Biochemist: Our target is the DUF2887 domain-containing protein from Cyanophyceae, and the binder is a small two-helix protein.
Target sequence: MKTDSIFYRIFQSIPTTFFELINQPPQLPSVYQFSSVEVKQLAFRIDGVFLPNAAELPIYFAEVQFQPDKKFYSRLFTEIFNYLDKTELINNWRGVVIYPNRSVDTGDSERYTELLNSQRVTRVYLDELSSIEASSIGIETVKVIRNS
Starting binder sequence: MSEKEEEIKMLEERLDEIDEKAEEAAERLISALKKIDARIEELENSGSSDENKREIRRLRRIRRNLIRAFGRLLYYLDREEKAVEKEIEEIEN

In silico complex, binder last:
């Protein structure tokens, strides 16, 4: 299952989905543009970046991580800071990581404690999302589709 | 084909089914969210009556619930996938 591809396709199609996952107000596509950026010189790729159209709004870096990786946070902040170093944008930034559950969040984090305990990084654990049962979602989805 | 090879083939078919469920769920979510967002836009453009405001709030609640439930579905599908992969590894061991 290619979960990162699924999420990035959703974020590109319906960017407001990302903001709902992090409990932020939906942002219009005219305010944020979902993009992928390659940094060939450093062999890093940033698959999900929400670029704002106003200087007071932060850049959101979106990572989908379904596998344990001890070096995850080092890689995350390397990618963010490389982008910030090369962009002409002066906007502030925020990071978002989407995990399936807490047991996948095993990256070495001691060196990044201040960043991770701040409002700069939001971690979403999909198993902790409270919602209607999956069968109810199927029913509500069908109702919305049919009524349109 | 040996009994082990048949078991592995069945488990690999389950992995394919998991992938199909995830892709179908994503397609359904995108379709539903587009319809919800189009309806919200219609209501916003038709004025700020109390009835319109109430319906917009209802639609936003459904929207949020659909997105969150999709996230939980992917969690469950990933858990099932990892269990199947572990079973294959144990057979090939």
């Amino acid at each position: 299952m290619k979960t990162d591809s699924i999420f990035y396709r959703i974020f590109q199609s319906i960017p407001t989905t990302f903001f709902e996952l992090i409990n932020q107000p939906p942002q219009l596509p005219s305010v944020y543009q979902f993009s992928s950026v390659e940094v060939k010189q450093l062999a890093f790729r940033i698959d999900g970046v929400f670029l704002p159209n106003a200087a007071e709004l932060p850049i959101y870096f979106a990572e989908v991580q379904f596998q344990p990786d001890k070096k995850f946070y080092s890689r995350l902040f390397t990618e963010i800071f490389n982008y910030l170093d090369k962009t002409e944008l002066i906007n502030n930034w925020r990071g978002v990581v989407i995990y399936p559950n807490r047991s996948v969040d095993t990256g070495d984090s001691e060196r990044y404690t201040e960043l991770l305990n701040s409002q700069r990084v939001t971690r979403v654990y999909l198993d902790e999302l409270s919602s209607i049962e999956a069968s109810s979602i199927g029913i509500e989805t069908v109702k919305v589709i049919r009524n349109s | 084909m040996s009994e082990k090879e048949e078991e592995i083939k069945m488990l690999e078919e389950r992995l394919d089914e998991i992938d199909e469920k995830a892709e179908e769920a994503a397609e359904r979510l995108i379709s539903a969210l587009k319809k919800i967002d189009a309806r919200i836009e219609e209501l916003e453009n038709s004025g700020s009556s109390d009835e319109n405001k109430r319906e917009i709030r209802r639609l936003r609640r459904i929207r949020r619930n659909l997105i969150r439930a999709f996230g939980r579905l992917l969690y469950y599908l990933d858990r099932e996938e990892k269990a199947v992969e572990k079973e294959i590894e144990e057979i090939e061991n």
Everything we say about binding here, structures included, comes from computation; none of it has been measured at the bench. First change: I30T, on the binder's helix 1. Does predicted binding to the target drop?

Structural biologist: Yes, it is predicted to drop, so the starting design remains the incumbent. The binder's I30 packs against I10, S13 and I14 of the target, a mostly greasy patch. The model gives no trustworthy placement for T30, so its new contacts can't be read. My inference is that threonine, smaller and more polar, fills that patch less well.

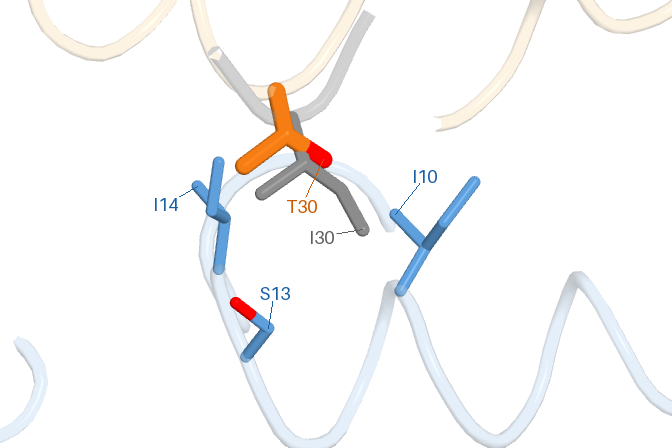
I30T, with the old side chain in gray, the new one in orange and target residues I10, S13 and I14 in blue. Each close-up shows one of several predicted models, with close polar atoms joined by dashes; the description keeps to bonds found in a majority of the models.

Biochemist: Next is D78Q, on helix 2 of the binder, which trades a charged side chain for a longer, neutral one. A colleague thinks this design binds more poorly than the incumbent. Is that right?

Structural biologist: Your colleague is right, as far as the model can tell: the predicted loss is large, and D78 stays. In the incumbent, D78 lies against the target's F66. Glutamine's position is too uncertain to interpret, so the contacts don't explain the size of the loss. Glutamine is still polar, so the missing negative charge is one possible reason.

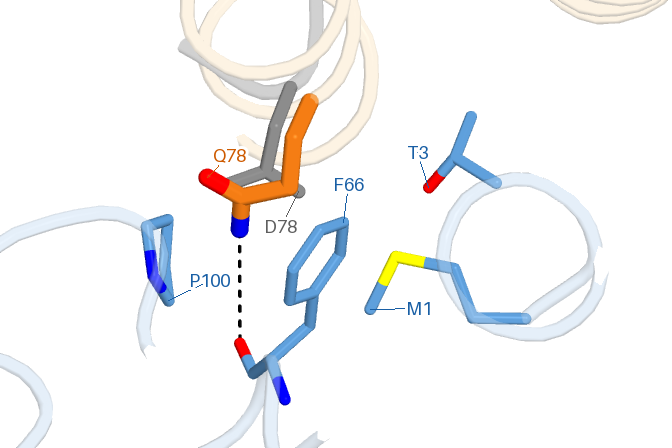
D78Q, shown with target residues M1, T3, F66 and P100.

Biochemist: The same position again, now in a pair: D78H/V84I, both on helix 2. Does the pair tend to improve or spoil binding?

Structural biologist: It tends to spoil it, by prediction, and the incumbent is unchanged. D78 again gives up its contact with the target's F66, and neither new side chain is placed with confidence. V84 had no steady contact with the target to begin with. Histidine, like glutamine, lacks aspartate's negative charge, which may matter here, but the two changes came together and can't be judged separately.

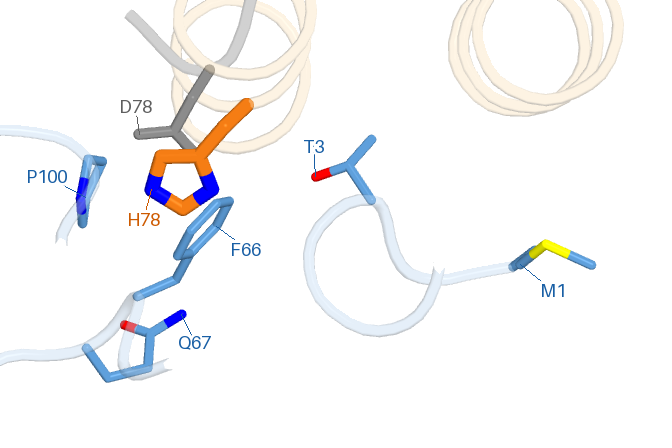
D78H, shown with target residues M1, T3, F66, Q67 and P100.

Biochemist: Now helix 1, and E23L, a charged residue replaced by a greasy one. Does predicted binding drop?

Structural biologist: No, it holds about steady, and with no gain the incumbent keeps E23. That glutamate forms a salt bridge with the target's R9. L23 only grazes I6 and R9, but elsewhere on the binder E27 picks up a salt bridge with R9 and A26 comes to rest on I10. Perhaps E27's charge makes up for the one removed.

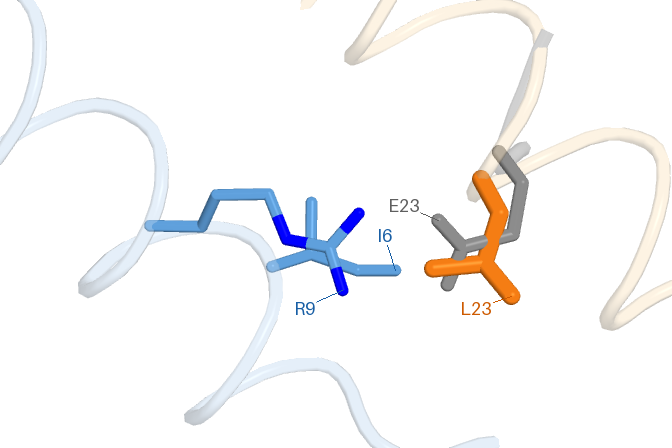
E23L, shown with target residues I6 and R9.

Biochemist: On helix 2, L74M swaps one greasy side chain for a longer, more flexible one. My colleague expects weaker binding than the incumbent's. Do you agree?

Structural biologist: No, the model predicts stronger binding, and L74M becomes the new incumbent. L74 touches only the target's F7, whereas M74 reaches M1, T3, I6 and F7. An unbranched, flexible chain can plausibly follow that surface better. Around it, the binder's L29 gains I10 and R68 gains S130, while F70 loses I6.

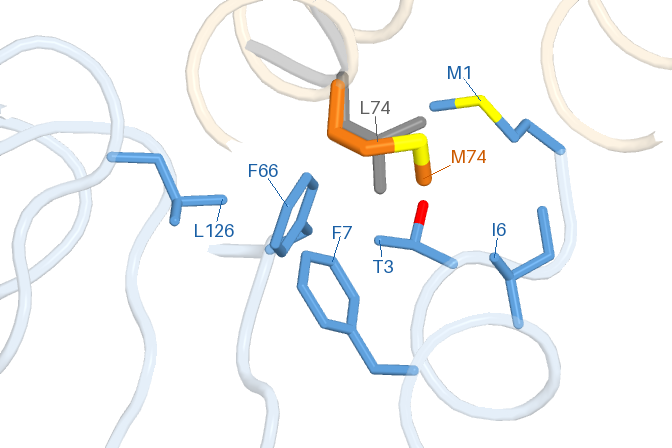
L74M, shown with target residues M1, T3, I6, F7, F66 and L126.

Biochemist: Two changes on helix 1 are next, E23K/L29F. One reverses a charge and the other adds an aromatic ring. Do they improve or spoil binding?

Structural biologist: Together they are predicted to spoil it, so the L74M design stays in place. In that design E23 pairs with the target's R9 and also packs on I6; K23 keeps only a slight touch on I6. F29 holds L29's contact with I10 and adds T17. Lysine near R9 sets two positive charges close together, a likely cost, but this trial can't separate it from the effect of phenylalanine.

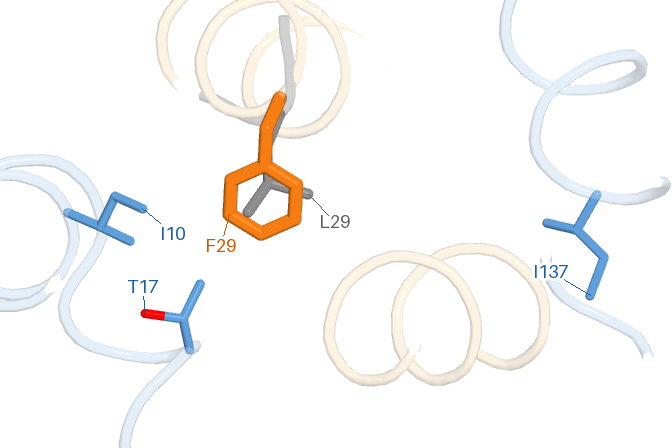
L29F, shown with target residues I10, T17 and I137.

Biochemist: Back to position 74 on helix 2, with M74F. Does predicted binding drop?

Structural biologist: Yes, and by a wide margin; M74 is kept. Oddly, F74 packs on the same four target residues as methionine: M1, T3, I6 and F7. R58 and I62 of the binder even gain contacts with E140, though R64 loses E20 and R68 loses S130. The contact list doesn't account for so large a loss. A stiff ring may simply fit less comfortably than a flexible chain.

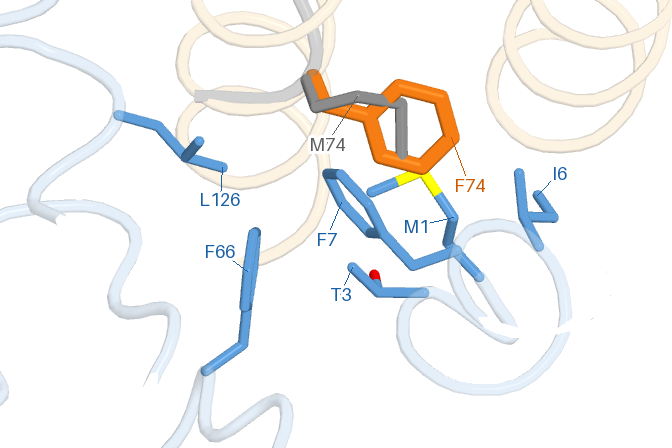
M74F, shown with target residues M1, T3, I6, F7, F66 and L126.

Biochemist: L77Y, also on helix 2, brings in a bigger side chain with a hydroxyl group. Would you say it binds more poorly than the incumbent, as my colleague does?

Structural biologist: Yes, the prediction is much poorer binding, and L77 stays. That leucine packs on the target's M1, which Y77 scarcely meets. Helix 1 suffers too: D19 loses its hydrogen bond to the backbone of M1, A22 loses its packing there, and L29 comes away from I10. Tyrosine is probably too bulky for the space leucine fills.

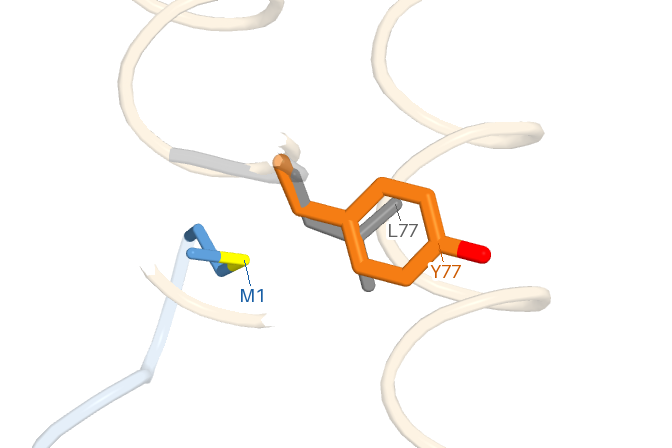
L77Y, shown with target residue M1.

Biochemist: A69I, on helix 2, enlarges a small side chain while keeping it greasy. Does it tend to improve or spoil binding?

Structural biologist: It tends to improve it in the model, and the incumbent now carries A69I along with L74M. The reason is not obvious. A69 only brushes the target's I137, and I69 has no steady contact at all. The whole pose shifts, however: the binder's R63 gains a hydrogen bond to T17, R64 gains one to the backbone of E20, and I67 trades E20 for L129. E23 loses I6 and R68 loses S130. The benefit may come through that shift, but that is a guess.

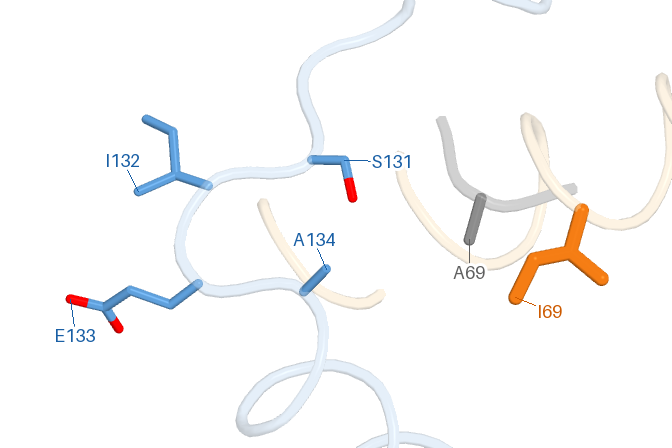
A69I, shown with target residues S131, I132, E133 and A134.

Biochemist: Another pair: A26L on helix 1 with R63F on helix 2. One enlarges a small residue, and the other gives up a positive charge for a ring. Does predicted binding drop?

Structural biologist: No, it climbs, and both changes are carried forward. A26 hardly touches the target's I6 and R9, while L26 packs firmly on both and on I10. R63 has more to lose: hydrogen bonds to T16 and T17 and a salt bridge with E20. F63 packs on T17 and E20 instead, while R60 forms a salt bridge with E20 and D37 packs on T16. I30 does lose I10. Added greasy contact plausibly helps, with R60 covering the lost charge pair, but the pair can't tell us which change matters more.

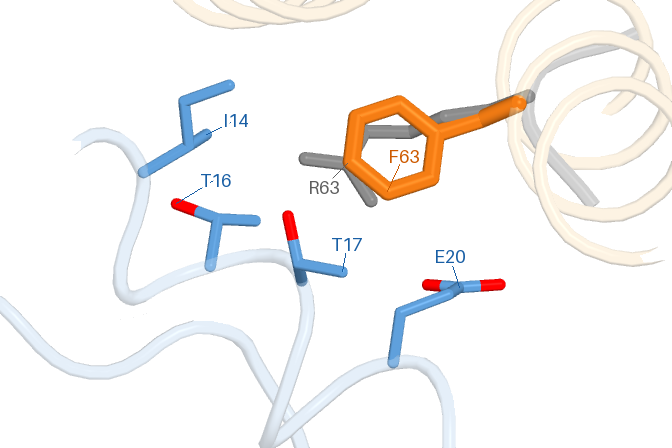
R63F, shown with target residues I14, T16, T17 and E20.

Biochemist: I30L/E44F, both on helix 1. My colleague thinks this design binds worse than the incumbent. Your view?

Structural biologist: I'd disagree: predicted binding is comparable, so neither change is adopted. I30 now packs only on the target's I14, and L30 touches I10 as well. Position 44 has no steady contact with the target before or after. Leucine and isoleucine are similar in size and greasiness, which fits so small an effect.

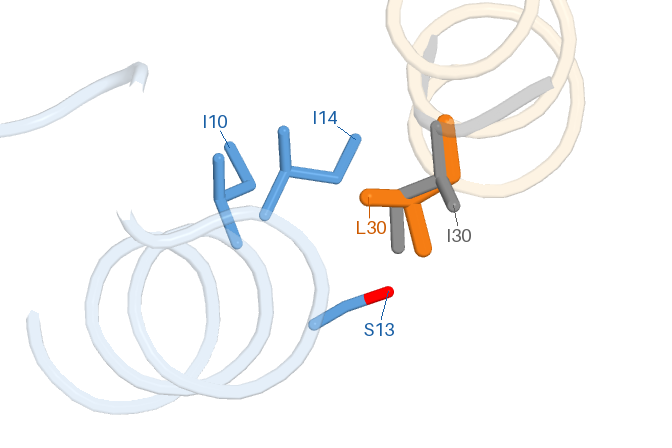
I30L, with the old binder laid onto the new pose, shown with target residues I10, S13 and I14.

Biochemist: Then take E44F by itself. Does it improve or spoil binding?

Structural biologist: It seems to do neither in the predictions, and E44 stays. Neither side chain makes steady contact with the target, which probably explains the flat result. A few contacts elsewhere on the binder disappear: L66 with V144, and I69 with T141 and I145.

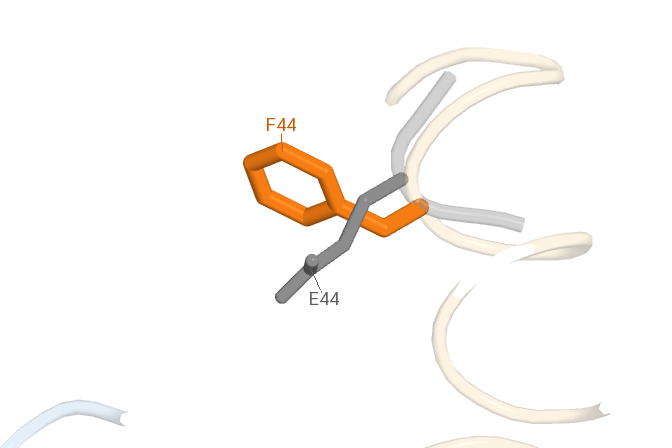
E44F, with no target residue close enough to be drawn.

Biochemist: Y75W, on helix 2, exchanges one aromatic for a larger one. Does predicted binding drop?

Structural biologist: No, it stays about level, and the incumbent keeps Y75. Tyrosine packs on the target's F66, P100, N101 and V104; tryptophan keeps all of these but N101. I69 also loses I145. With a broad aromatic ring in place either way, most of the packing survives, which may be why little changes.

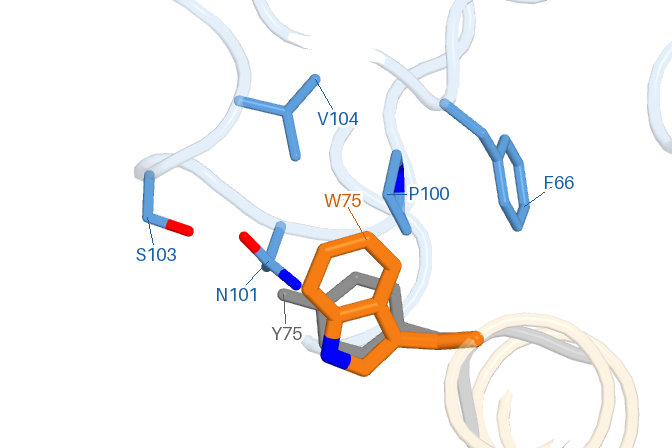
Y75W, shown with target residues F66, P100, N101, S103 and V104.

Biochemist: I30L alone, on helix 1. Is it a poorer binder than the incumbent, as my colleague suspects?

Structural biologist: The model says not: binding is comparable, and I30 remains. L30 keeps the target's I14 and adds I10, yet that extra contact brings no clear predicted gain. Both side chains are greasy and alike in size, so they may serve almost equally well.

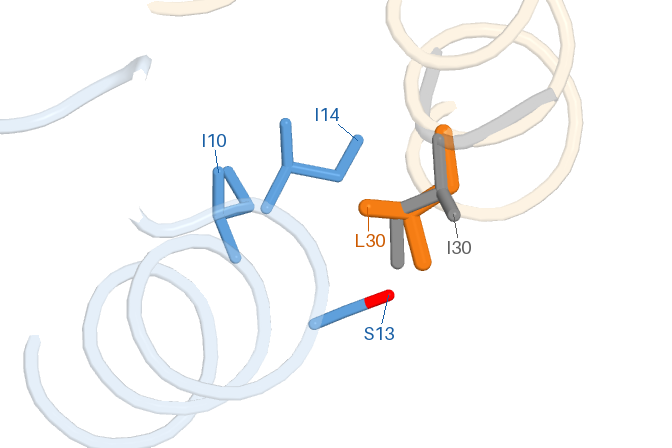
I30L, shown with target residues I10, S13 and I14.

Biochemist: And I30L/Y75W, one change on each helix? Better or worse?

Structural biologist: Neither, by prediction; the incumbent is kept. L30 again touches the target's I10 and I14, and W75 again packs on F66, P100 and V104 without N101. Each swap preserves the character of the side chain, and combining them appears to add nothing.

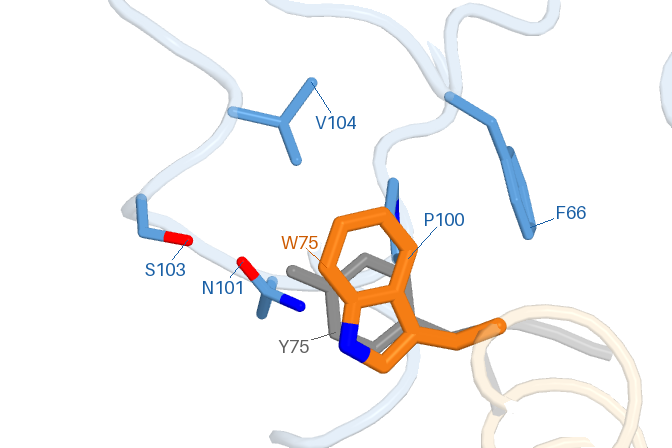
Y75W, shown with target residues F66, P100, N101, S103 and V104.

Biochemist: That was the last trial. Which design stands as the best?

Structural biologist: The one carrying A26L, R63F, A69I and L74M. It is predicted to bind far better than the starting design, and its modelled interface is confident.
Final binder sequence: MSEKEEEIKMLEERLDEIDEKAEEALERLISALKKIDARIEELENSGSSDENKREIRRLRRIFRNLIRIFGRLMYYLDREEKAVEKEIEEIEN

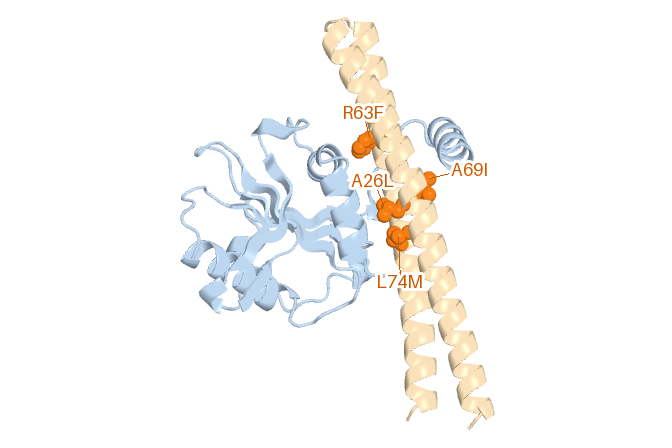
The whole final complex, with the target in pale blue, the binder in pale orange and the side chains that differ from the start as orange spheres.

Biochemist: So what does this target want from a binder?

Structural biologist: The predictions favor greasy side chains, fitted to size, along the target's first helix and its M1 end. At 74, flexible methionine beats leucine, and phenylalanine is strongly disfavored. At 77, keep leucine against M1 and avoid tyrosine. At 30, isoleucine and leucine do equally well, while threonine costs binding. L26 and F63 are favored as a pair, their separate shares unknown. Isoleucine is favored over alanine at 69, for reasons the contacts leave open.

Biochemist: And the polar and aromatic positions?

Structural biologist: Keep aspartate at 78. In the final model it hydrogen-bonds to the target's T3 and Q67; glutamine is much worse there, and histidine was worse alongside V84I. Near R9, negative charge looks useful but not strictly needed at 23, since leucine held level. Lysine there is a doubtful choice, though it was tried only with L29F. At 75, tyrosine and tryptophan both suit the surface around F66 and P100. Position 44 sits away from the target, and filling it with phenylalanine gains nothing.